Changing a nanobody against a UPF0033 domain-containing protein

The target, a UPF0033 domain-containing protein: MSVTIDARGLSCPQPVLMTMDEIKGGSEKEIKVLVDSEASKENVSRAAVSQGCKVVDIAQDGEEYTISLARD

The starting nanobody, numbered sequentially along its chain: EVQLVESGGGTVQPGGSLRLSCEVSGTLFFILYWGWDRQAPGKQRELVATITIFGKTYYADSVKGRFAISRDKDKNTVYLEMNNLKPEDTAVYYCDVVYFDLVDDWVYPSWGQGTQVTVSS

In silico complex, binder last:
């Protein structure tokens, strides 16, 4: 099961906060996060790894990124 | 970079209360997320409570209704009010944060060394 967090069009700190809320409050094994800047891609990835998630994949389509995260 | 200092731990009797504090210091940063974790001997580290910069909170089921997390917006300090403490709450409690460093525009985790809470008769 997976959940998708659409954070495109949002500025710091919203993409990181939305991701952290799902990591801490959710139960889905896989989390996908959509962002539209390299800065958001990096910071979401860093925050998720700091909380024990793994970054399984980062797909890029132009300026948009899809970050795939897995829980332990 | 930031530094975290936990305080407020100690030994209390069952049913007692403690207030943990975590003061975050440094320059040119802001905190996105505060949390308290705990780890009892021989057990895995457990998330206890979290609060975001916008005030959204989460609590582990084992502490709901007994613990309250809050923060002082002016001091970069987070608190954990612990009430009706039980022997199973005995653990080292760690403050952790996720912060944004204004110098390099990166997000970092940081955590303290922990403060001991012991609930015993």
């Amino acid at each position: 099961m997976s959940v998708t967090i659409d954070a495109r069009g949002l500025s710091c700190p919203q993409p990181v906060l939305m991701t952290m809320d799902e990591i801490k409050g959710g139960s889905e094994k896989e989390i996908k996060v959509l962002v539209d800047s390299e800065a958001s891609k990096e910071n979401v990835s860093r925050a998720a790894v700091s909380q024990g998630c793994k970054v399984v994949d980062i797909a890029q389509d132009g300026e948009e990124y899809t970050i795939s995260l897995a829980r332990d | 970079e930031v530094q975290l200092v936990e305080s407020g731990g100690g030994t209390v009797q069952p049913g007692g209360s403690l207030r943990l504090s975590c003061e975050v210091s440094g320059t040119l940063f802001f905190i996105l997320y505060w949390g308290w974790d705990r780890q009892a001997p021989g057990k895995q580290r457990e998330l206890v409570a979290t609060i975001t910069i916008f005030g959204k909170t989460y609590y582990a089921d084992s502490v709901k209704g007994r613990f309250a997390i809050s923060r002082d917006k002016d001091k970069n300090t987070v608190y954990l009010e612990m009430n009706n403490l039980k022997p199973e709450d005995t653990a080292v409690y760690y403050c952790d944060v996720v912060y944004f460093d204004l110098v390099d525009d990166w997000v970092y985790p940081s955590w303290g060394q922990g403060t001991q809470v012991t609930v015993s008769s």

All structures and binding effects described here are computed, and none has been measured.

What happens when the starting nanobody receives Y58I in CDR2 and V98L in CDR3? The pair is predicted to stabilize the complex, and this variant becomes the template, the design on which further changes are made. Tyr58 rests against the target's Gly25, while Ile58 reaches Lys24 as well. Leu98, longer than valine, keeps the contact with the target's Met20 and adds Ala47. The nanobody's Leu32 and Ile53 lose some packing, but a closer nonpolar fit against the target's helix may outweigh that. Neither change can be credited alone.

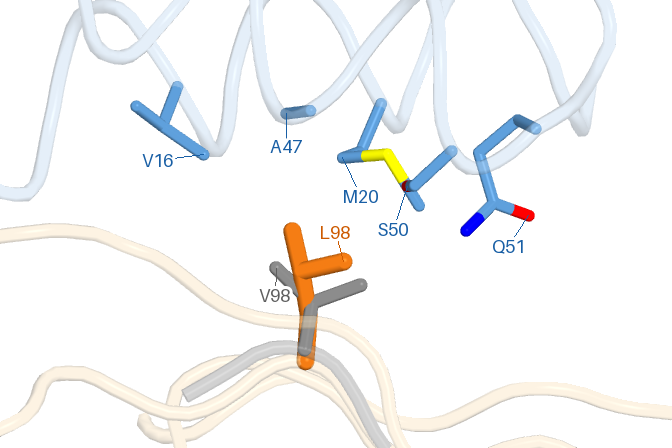
V98L beside target residues Val16, Met20, Ala47, Ser50 and Gln51, with the old side chain gray, the new one orange and the target blue. These views use one predicted model apiece and draw its polar contacts as dashes; the description keeps to bonds found in a majority of the models.

How does the template respond to V107Y and P109L, both in CDR3? The calculation strongly disfavors them, and they are dropped. In the template, Val107 lies against the target's Asn43 and hydrogen-bonds through its backbone to Asn43 and Arg46, while Pro109 rests on Ser50. The variant cannot be placed reliably on the target. A bulky tyrosine or the loss of proline's rigidity could each disturb this closely fitted stretch.

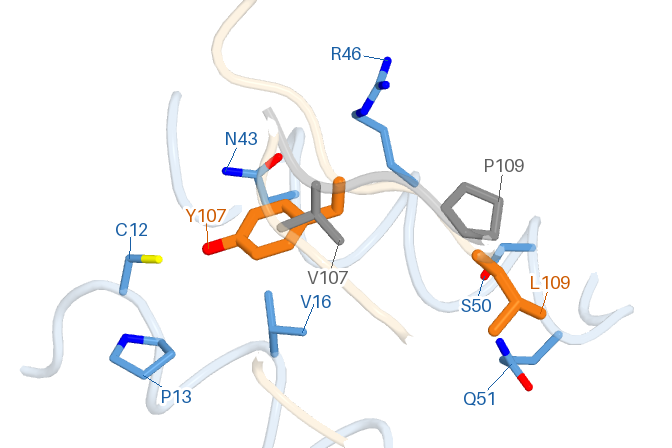
V107Y and P109L laid onto the template's pose, with target residues including Val16, Asn43, Arg46 and Ser50.

What about I58Y together with Y108G in CDR3? This combination is predicted to destabilize the complex greatly and is set aside. Ile58 covers the target's Lys24 and Gly25 in the template, and Tyr108 only grazes Arg46; the variant has no dependable binding arrangement. Since the starting design accommodates Tyr58, suspicion falls more on glycine, which may loosen the loop between Val107 and Pro109.

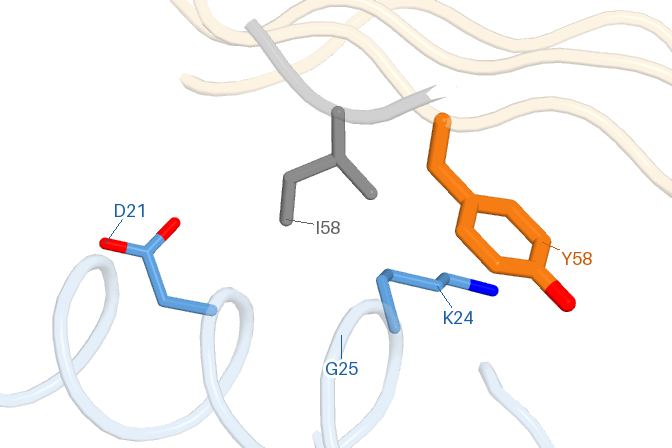
I58Y with target residues Asp21, Lys24 and Gly25.

Suppose T52F in CDR2 is paired with Y108V? The calculation favors this variant, which becomes the template. Thr52 touches only the target's Leu17, whereas the phenylalanine ring spreads across Leu17, Met20 and Asp21. Val108 makes no lasting contact. Elsewhere, the nanobody's Tyr33 and Thr50 gain hydrogen bonds to the target's Gln51 and Lys24, respectively, while a few contacts disappear, including the backbone bond from Asp105 to the target's Asn43. Covering the greasy helix face with a broad ring is a plausible source of the gain, though the two changes are not separated.

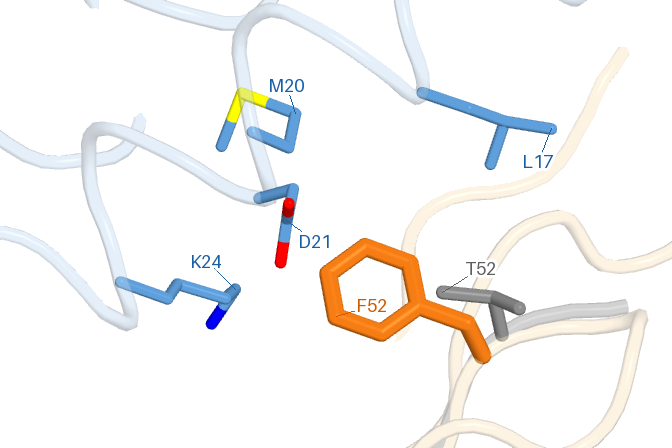
T52F with target residues Leu17, Met20, Asp21 and Lys24.

What follows from I31T in CDR1 and F54Y in CDR2? Together they are predicted to stabilize the complex, and both enter the template. Neither isoleucine nor threonine at position 31 stays in touch with the target. Tyr54 keeps phenylalanine's packing against the target's Leu17, and its hydroxyl adds a hydrogen bond to Asp21. Tyrosine suits a spot where a nonpolar side chain borders an acidic one, although Thr31 may contribute indirectly.

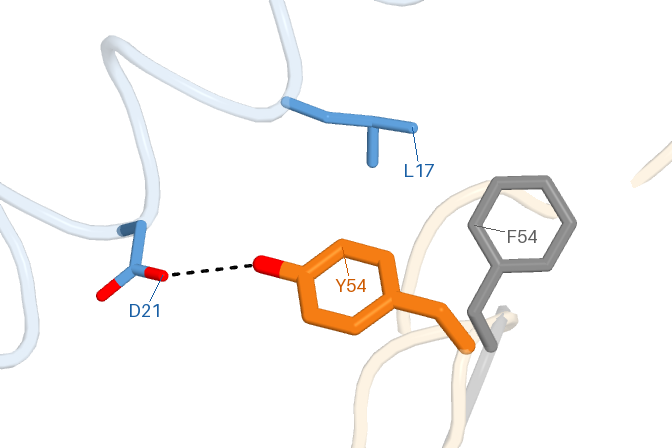
F54Y with target residues Leu17 and Asp21.

What does D96T, at the base of CDR3, do on its own? It is disfavored by the calculation, so Asp96 stays. Aspartate forms a salt bridge with the target's Lys24, while neutral threonine finds no steady partner. The nanobody's Leu32 also slips off the target's Leu17. The lost charge pair is the likeliest explanation.

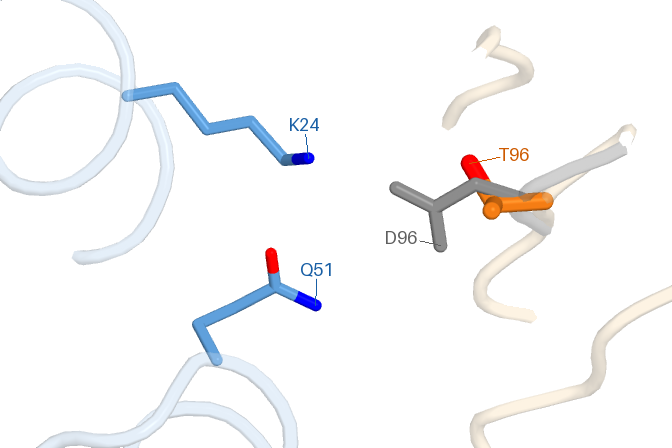
D96T with target residues Lys24 and Gln51.

How do F30Y in CDR1 and F52V fare? They are predicted to destabilize the complex severely and are not kept. In the template, Phe30 just brushes the target's Pro13, and Phe52 lies over Met20 and Asp21. No trustworthy pose emerges for the variant. Valine may be too small to cover that patch, but an effect of the new hydroxyl at position 30 cannot be excluded.

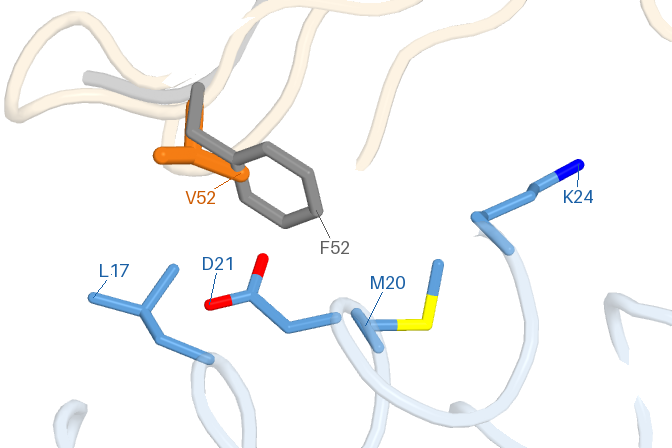
F52V with target residues Leu17, Met20, Asp21 and Lys24.

And Y33I in CDR1 combined with F52T? The calculation strongly disfavors the pair, leaving the template unchanged. Tyr33 packs against the target's Met20 and Lys24 and hydrogen-bonds to Gln51; Ile33 touches Leu17 and Met20 instead. Thr52 no longer holds the target at all. The nanobody's Thr50 and Asp96 both lose their bonds to the target's Lys24, and some new packing from CDR3 apparently cannot compensate. Removing both rings seems to undo the fit around this helix.

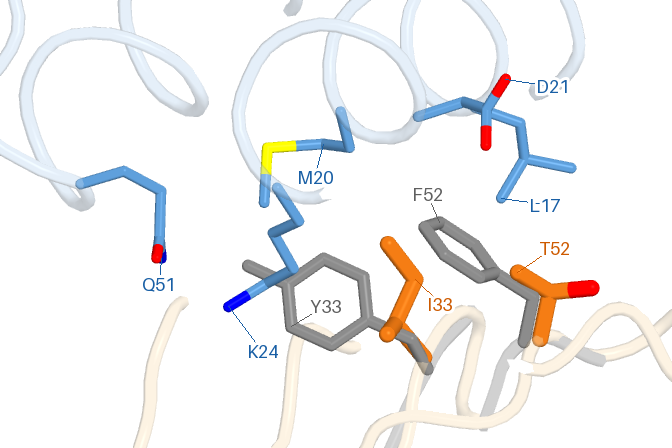
Y33I and F52T with target residues Leu17, Met20, Asp21, Lys24 and Gln51.

What is the effect of V107Q alone? It is predicted to destabilize the complex greatly, and valine is retained. In the template, Val107 nestles against the target's Val16 and Asn43 while its backbone bonds to Asn43 and Arg46. With glutamine, the model finds no convincing placement for the nanobody. Glutamine has the same backbone groups, so its longer, polar side chain is presumably at fault. Together with the tyrosine variant, this suggests a site for a compact nonpolar residue.

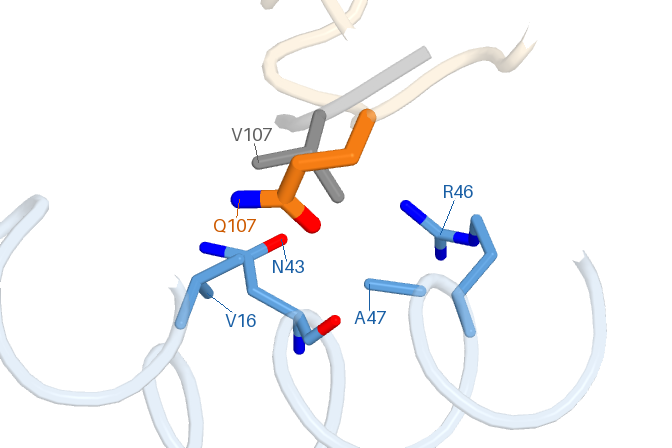
V107Q with target residues Val16, Asn43, Arg46 and Ala47.

What if CDR3 takes D96H, F100N and W106Y at once? The calculation disfavors the set, and it is discarded. His96 trades the salt bridge with the target's Lys24 for a hydrogen bond to Gln51. Asn100 scarcely reaches the target's Cys12, which Phe100 packs against, while Tyr106 rests on Arg46 as tryptophan does. Some contacts appear elsewhere, but the framework's Trp111 leaves the target's Ser50. Losing the salt bridge fits the D96T result, and reduced nonpolar cover at position 100 may add to the cost.

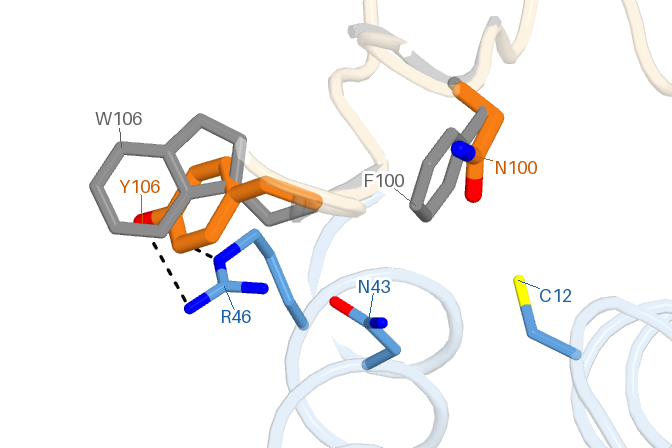
W106Y and F100N with target residues Cys12, Asn43 and Arg46.

How does W106K behave as a single change? It is predicted to stabilize the complex and joins the template. Trp106 packs against the target's Arg46, whereas Lys106 puts a positive charge near that positive side chain, which would ordinarily be unfavorable. The nanobody's Asp105 regains its backbone hydrogen bond to the target's Asn43, while Val107 loses its bond to Arg46. The loop may settle differently, but these contacts do not explain the gain.

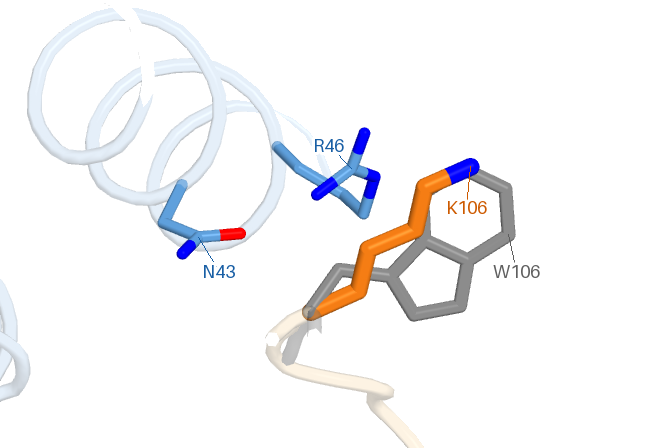
W106K with target residues Asn43 and Arg46.

What happens with Y33L by itself? The calculation disfavors it, so Tyr33 remains. Leucine preserves the packing against the target's Met20 and Lys24 but has no hydroxyl to bond with Gln51. The nanobody's Leu98 picks up the target's Met20, yet Leu47 and Asp96 both lose hold of Lys24. Tyrosine thus seems to supply more than nonpolar bulk, both making a polar contact and supporting its neighbors.

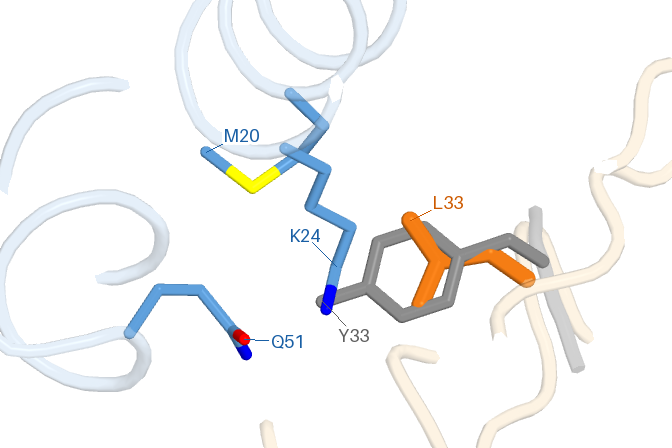
Y33L with target residues Met20, Lys24 and Gln51.

What comes of F52Y with D105S and P109V in CDR3? A large destabilization is predicted, and none is carried forward. In the template, Phe52 covers the target's Met20 and Asp21, the backbone of Asp105 bonds to Asn43, and Pro109 sits on Ser50. The variant's position is too uncertain to show what replaces these contacts. The added hydroxyl may not fit, or CDR3 may lose its shape without proline; the causes cannot be told apart.

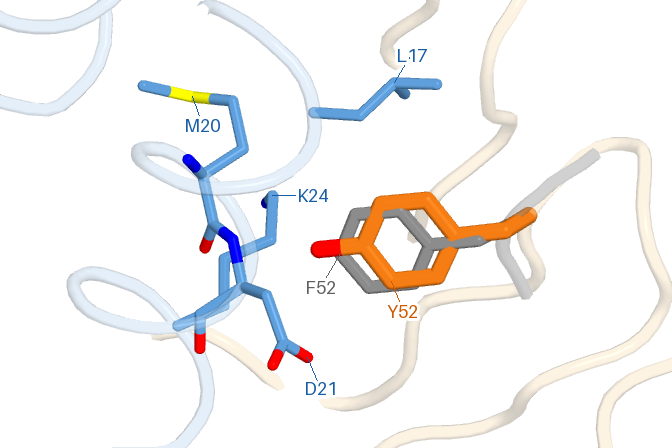
F52Y with target residues Leu17, Met20, Asp21 and Lys24.

How does the pairing of Y33F and F52R turn out? It is strongly disfavored by the calculation and goes no further. Arg52 forms a salt bridge with the target's Asp21 but gives up the packing on Met20. Phe33 lacks tyrosine's bond to the target's Gln51 and touches Leu17 and Met20 rather than Met20 and Lys24. The nanobody's Thr50 also loses its hydrogen bond to the target's Lys24. A new charge pair apparently does not make up for these losses.

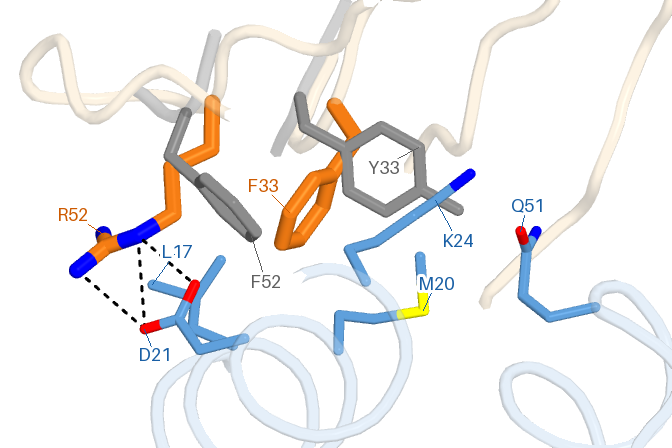
Y33F and F52R with target residues Leu17, Met20, Asp21, Lys24 and Gln51.

What about F52S alongside L102R in CDR3? These are predicted to destabilize the complex sharply, and the template stands. Little Ser52 loses phenylalanine's hold on the target's Met20 and Asp21, while position 102 has no steady contact before or after. The nanobody's Tyr33 switches its hydrogen bond from the target's Gln51 to Asp21, and Phe30 and Leu32 lose packing. The missing ring is the more likely cause, as its removal could let CDR1 shift.

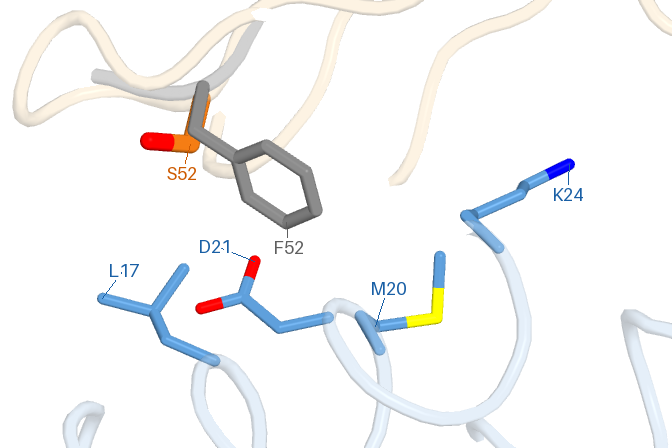
F52S with target residues Leu17, Met20, Asp21 and Lys24.

What do two glutamates, D96E and P109E, bring? The calculation strongly disfavors them, and neither is adopted. Glu96 keeps the salt bridge to the target's Lys24 and adds a hydrogen bond to Gln51. Glu109 still packs on the target's Ser50 and now bonds to both Ser50 and Gln51. Meanwhile, the nanobody's Leu32 and Trp111 lose their packing. The added bonds would not suggest this outcome; the cost may lie in losing proline's constraint or in shielding charged groups from water.

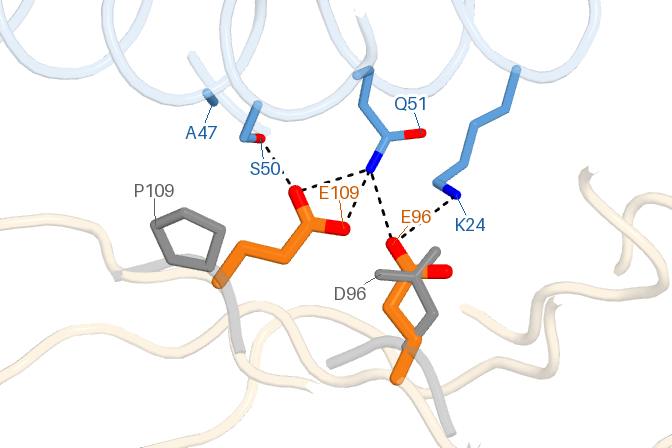
P109E and D96E with target residues Lys24, Ala47, Ser50 and Gln51.

Where do F30L and F52N lead? They are predicted to destabilize the complex greatly and are left behind. Leu30 loses the contact that Phe30 makes with the target's Pro13. Asn52 hydrogen-bonds to the target's Asp21 but no longer covers Met20, and the nanobody's Tyr33 and Thr50 lose their bonds to Gln51 and Lys24 on the target. As with arginine, a polar link to Asp21 seems a poor substitute for the ring.

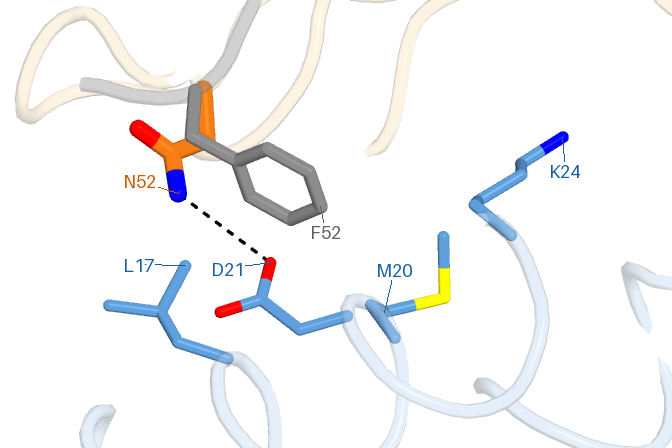
F52N with target residues Leu17, Met20, Asp21 and Lys24.

What if F30L comes with F100M and V108F? This variant is favored by the calculation and becomes the template. Leu30 again leaves the target's Pro13, but flexible Met100 now packs there, in place of Phe100's contact with Cys12. Phe108 reaches the target's Arg46, which Val108 does not; an aromatic face suits arginine's flat charged group. Val107 recovers its backbone bond to the target's Arg46, and Lys106 is no longer close to that like charge. The credit cannot be divided, but the tolerance of Leu30 here points to Asn52 as the main problem in the preceding variant.

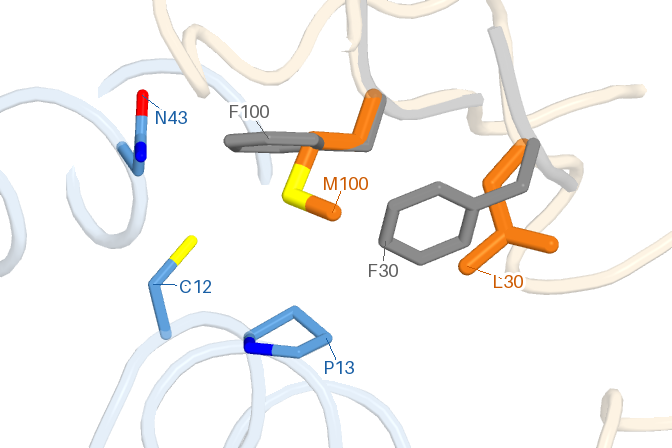
F100M and F30L with target residues Cys12, Pro13 and Asn43.

How does the template take F108Y and P109M? A large destabilization is predicted, so Phe108 and Pro109 stay. Tyr108 makes only glancing contact with the target's Arg46. Met109 packs on the target's Ser50 and Gln51, where proline packs on Arg46 and Ser50. The nanobody also loses the Asp96 salt bridge and the packing of Trp111. Earlier templates accommodate Tyr108, so the loss of proline, with a resulting shift in CDR3, is the stronger suspect.

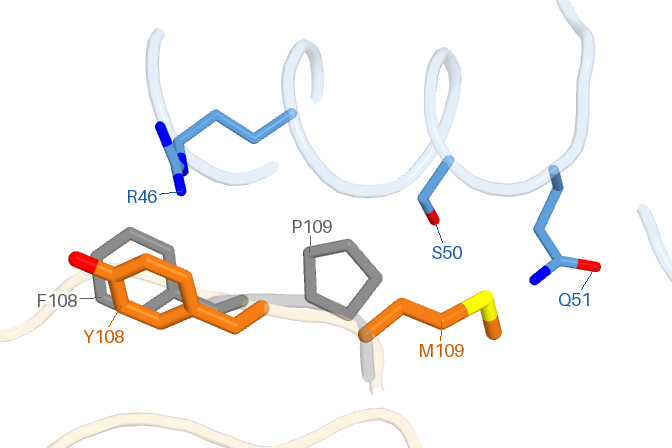
P109M and F108Y with target residues Arg46, Ser50 and Gln51.

The best design overall carries F30L, I31T, T52F, F54Y, Y58I, V98L, F100M, W106K and Y108F relative to the start. The calculation favors it over the starting nanobody by a wide margin and models its interface with confidence.

Its sequence: EVQLVESGGGTVQPGGSLRLSCEVSGTLFLTLYWGWDRQAPGKQRELVATIFIYGKTIYADSVKGRFAISRDKDKNTVYLEMNNLKPEDTAVYYCDVLYMDLVDDKVFPSWGQGTQVTVSS

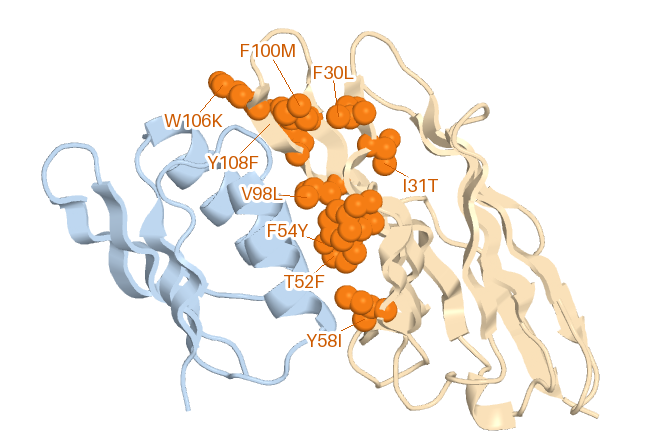
The whole final complex, with the target pale blue, the nanobody pale orange and the side chains that differ from the start as orange spheres.

Against the target helix bearing Leu17, Met20, Asp21 and Lys24, the predictions favor nonpolar cover bordered by polar partners. The nanobody's Phe52 lies over Met20 and Asp21, and every variant replacing it is strongly disfavored, though always in company with other changes. Tyr33 supplies both packing and a hydroxyl for the target's Gln51. Around them, Ile53 and Tyr54 cover the target's Leu17, Tyr54 and Lys56 engage its Asp21, and Thr50, Ile58 and the acidic Asp96 hold its Lys24.

Along the target's surface from Asn43 to Ser50, the predictions favor a closely fitted CDR3: compact, nonpolar Val107 with its backbone bonds, Phe108 against the target's Arg46, Leu98 against its Ala47, and rigid Pro109 with Trp111 against its Ser50. Nonpolar Leu32 and Met100 cover the target's Pro13, and lysine is preferred to tryptophan at position 106 for reasons that remain unclear. The changes to avoid, by these calculations, are removing Tyr33 or the charge at 96, putting a larger or polar residue at 107, and probably replacing Phe52 or Pro109 or placing glycine at 108. Extra hydrogen bonds or salt bridges do not rescue the variants that give up this packing and loop shape.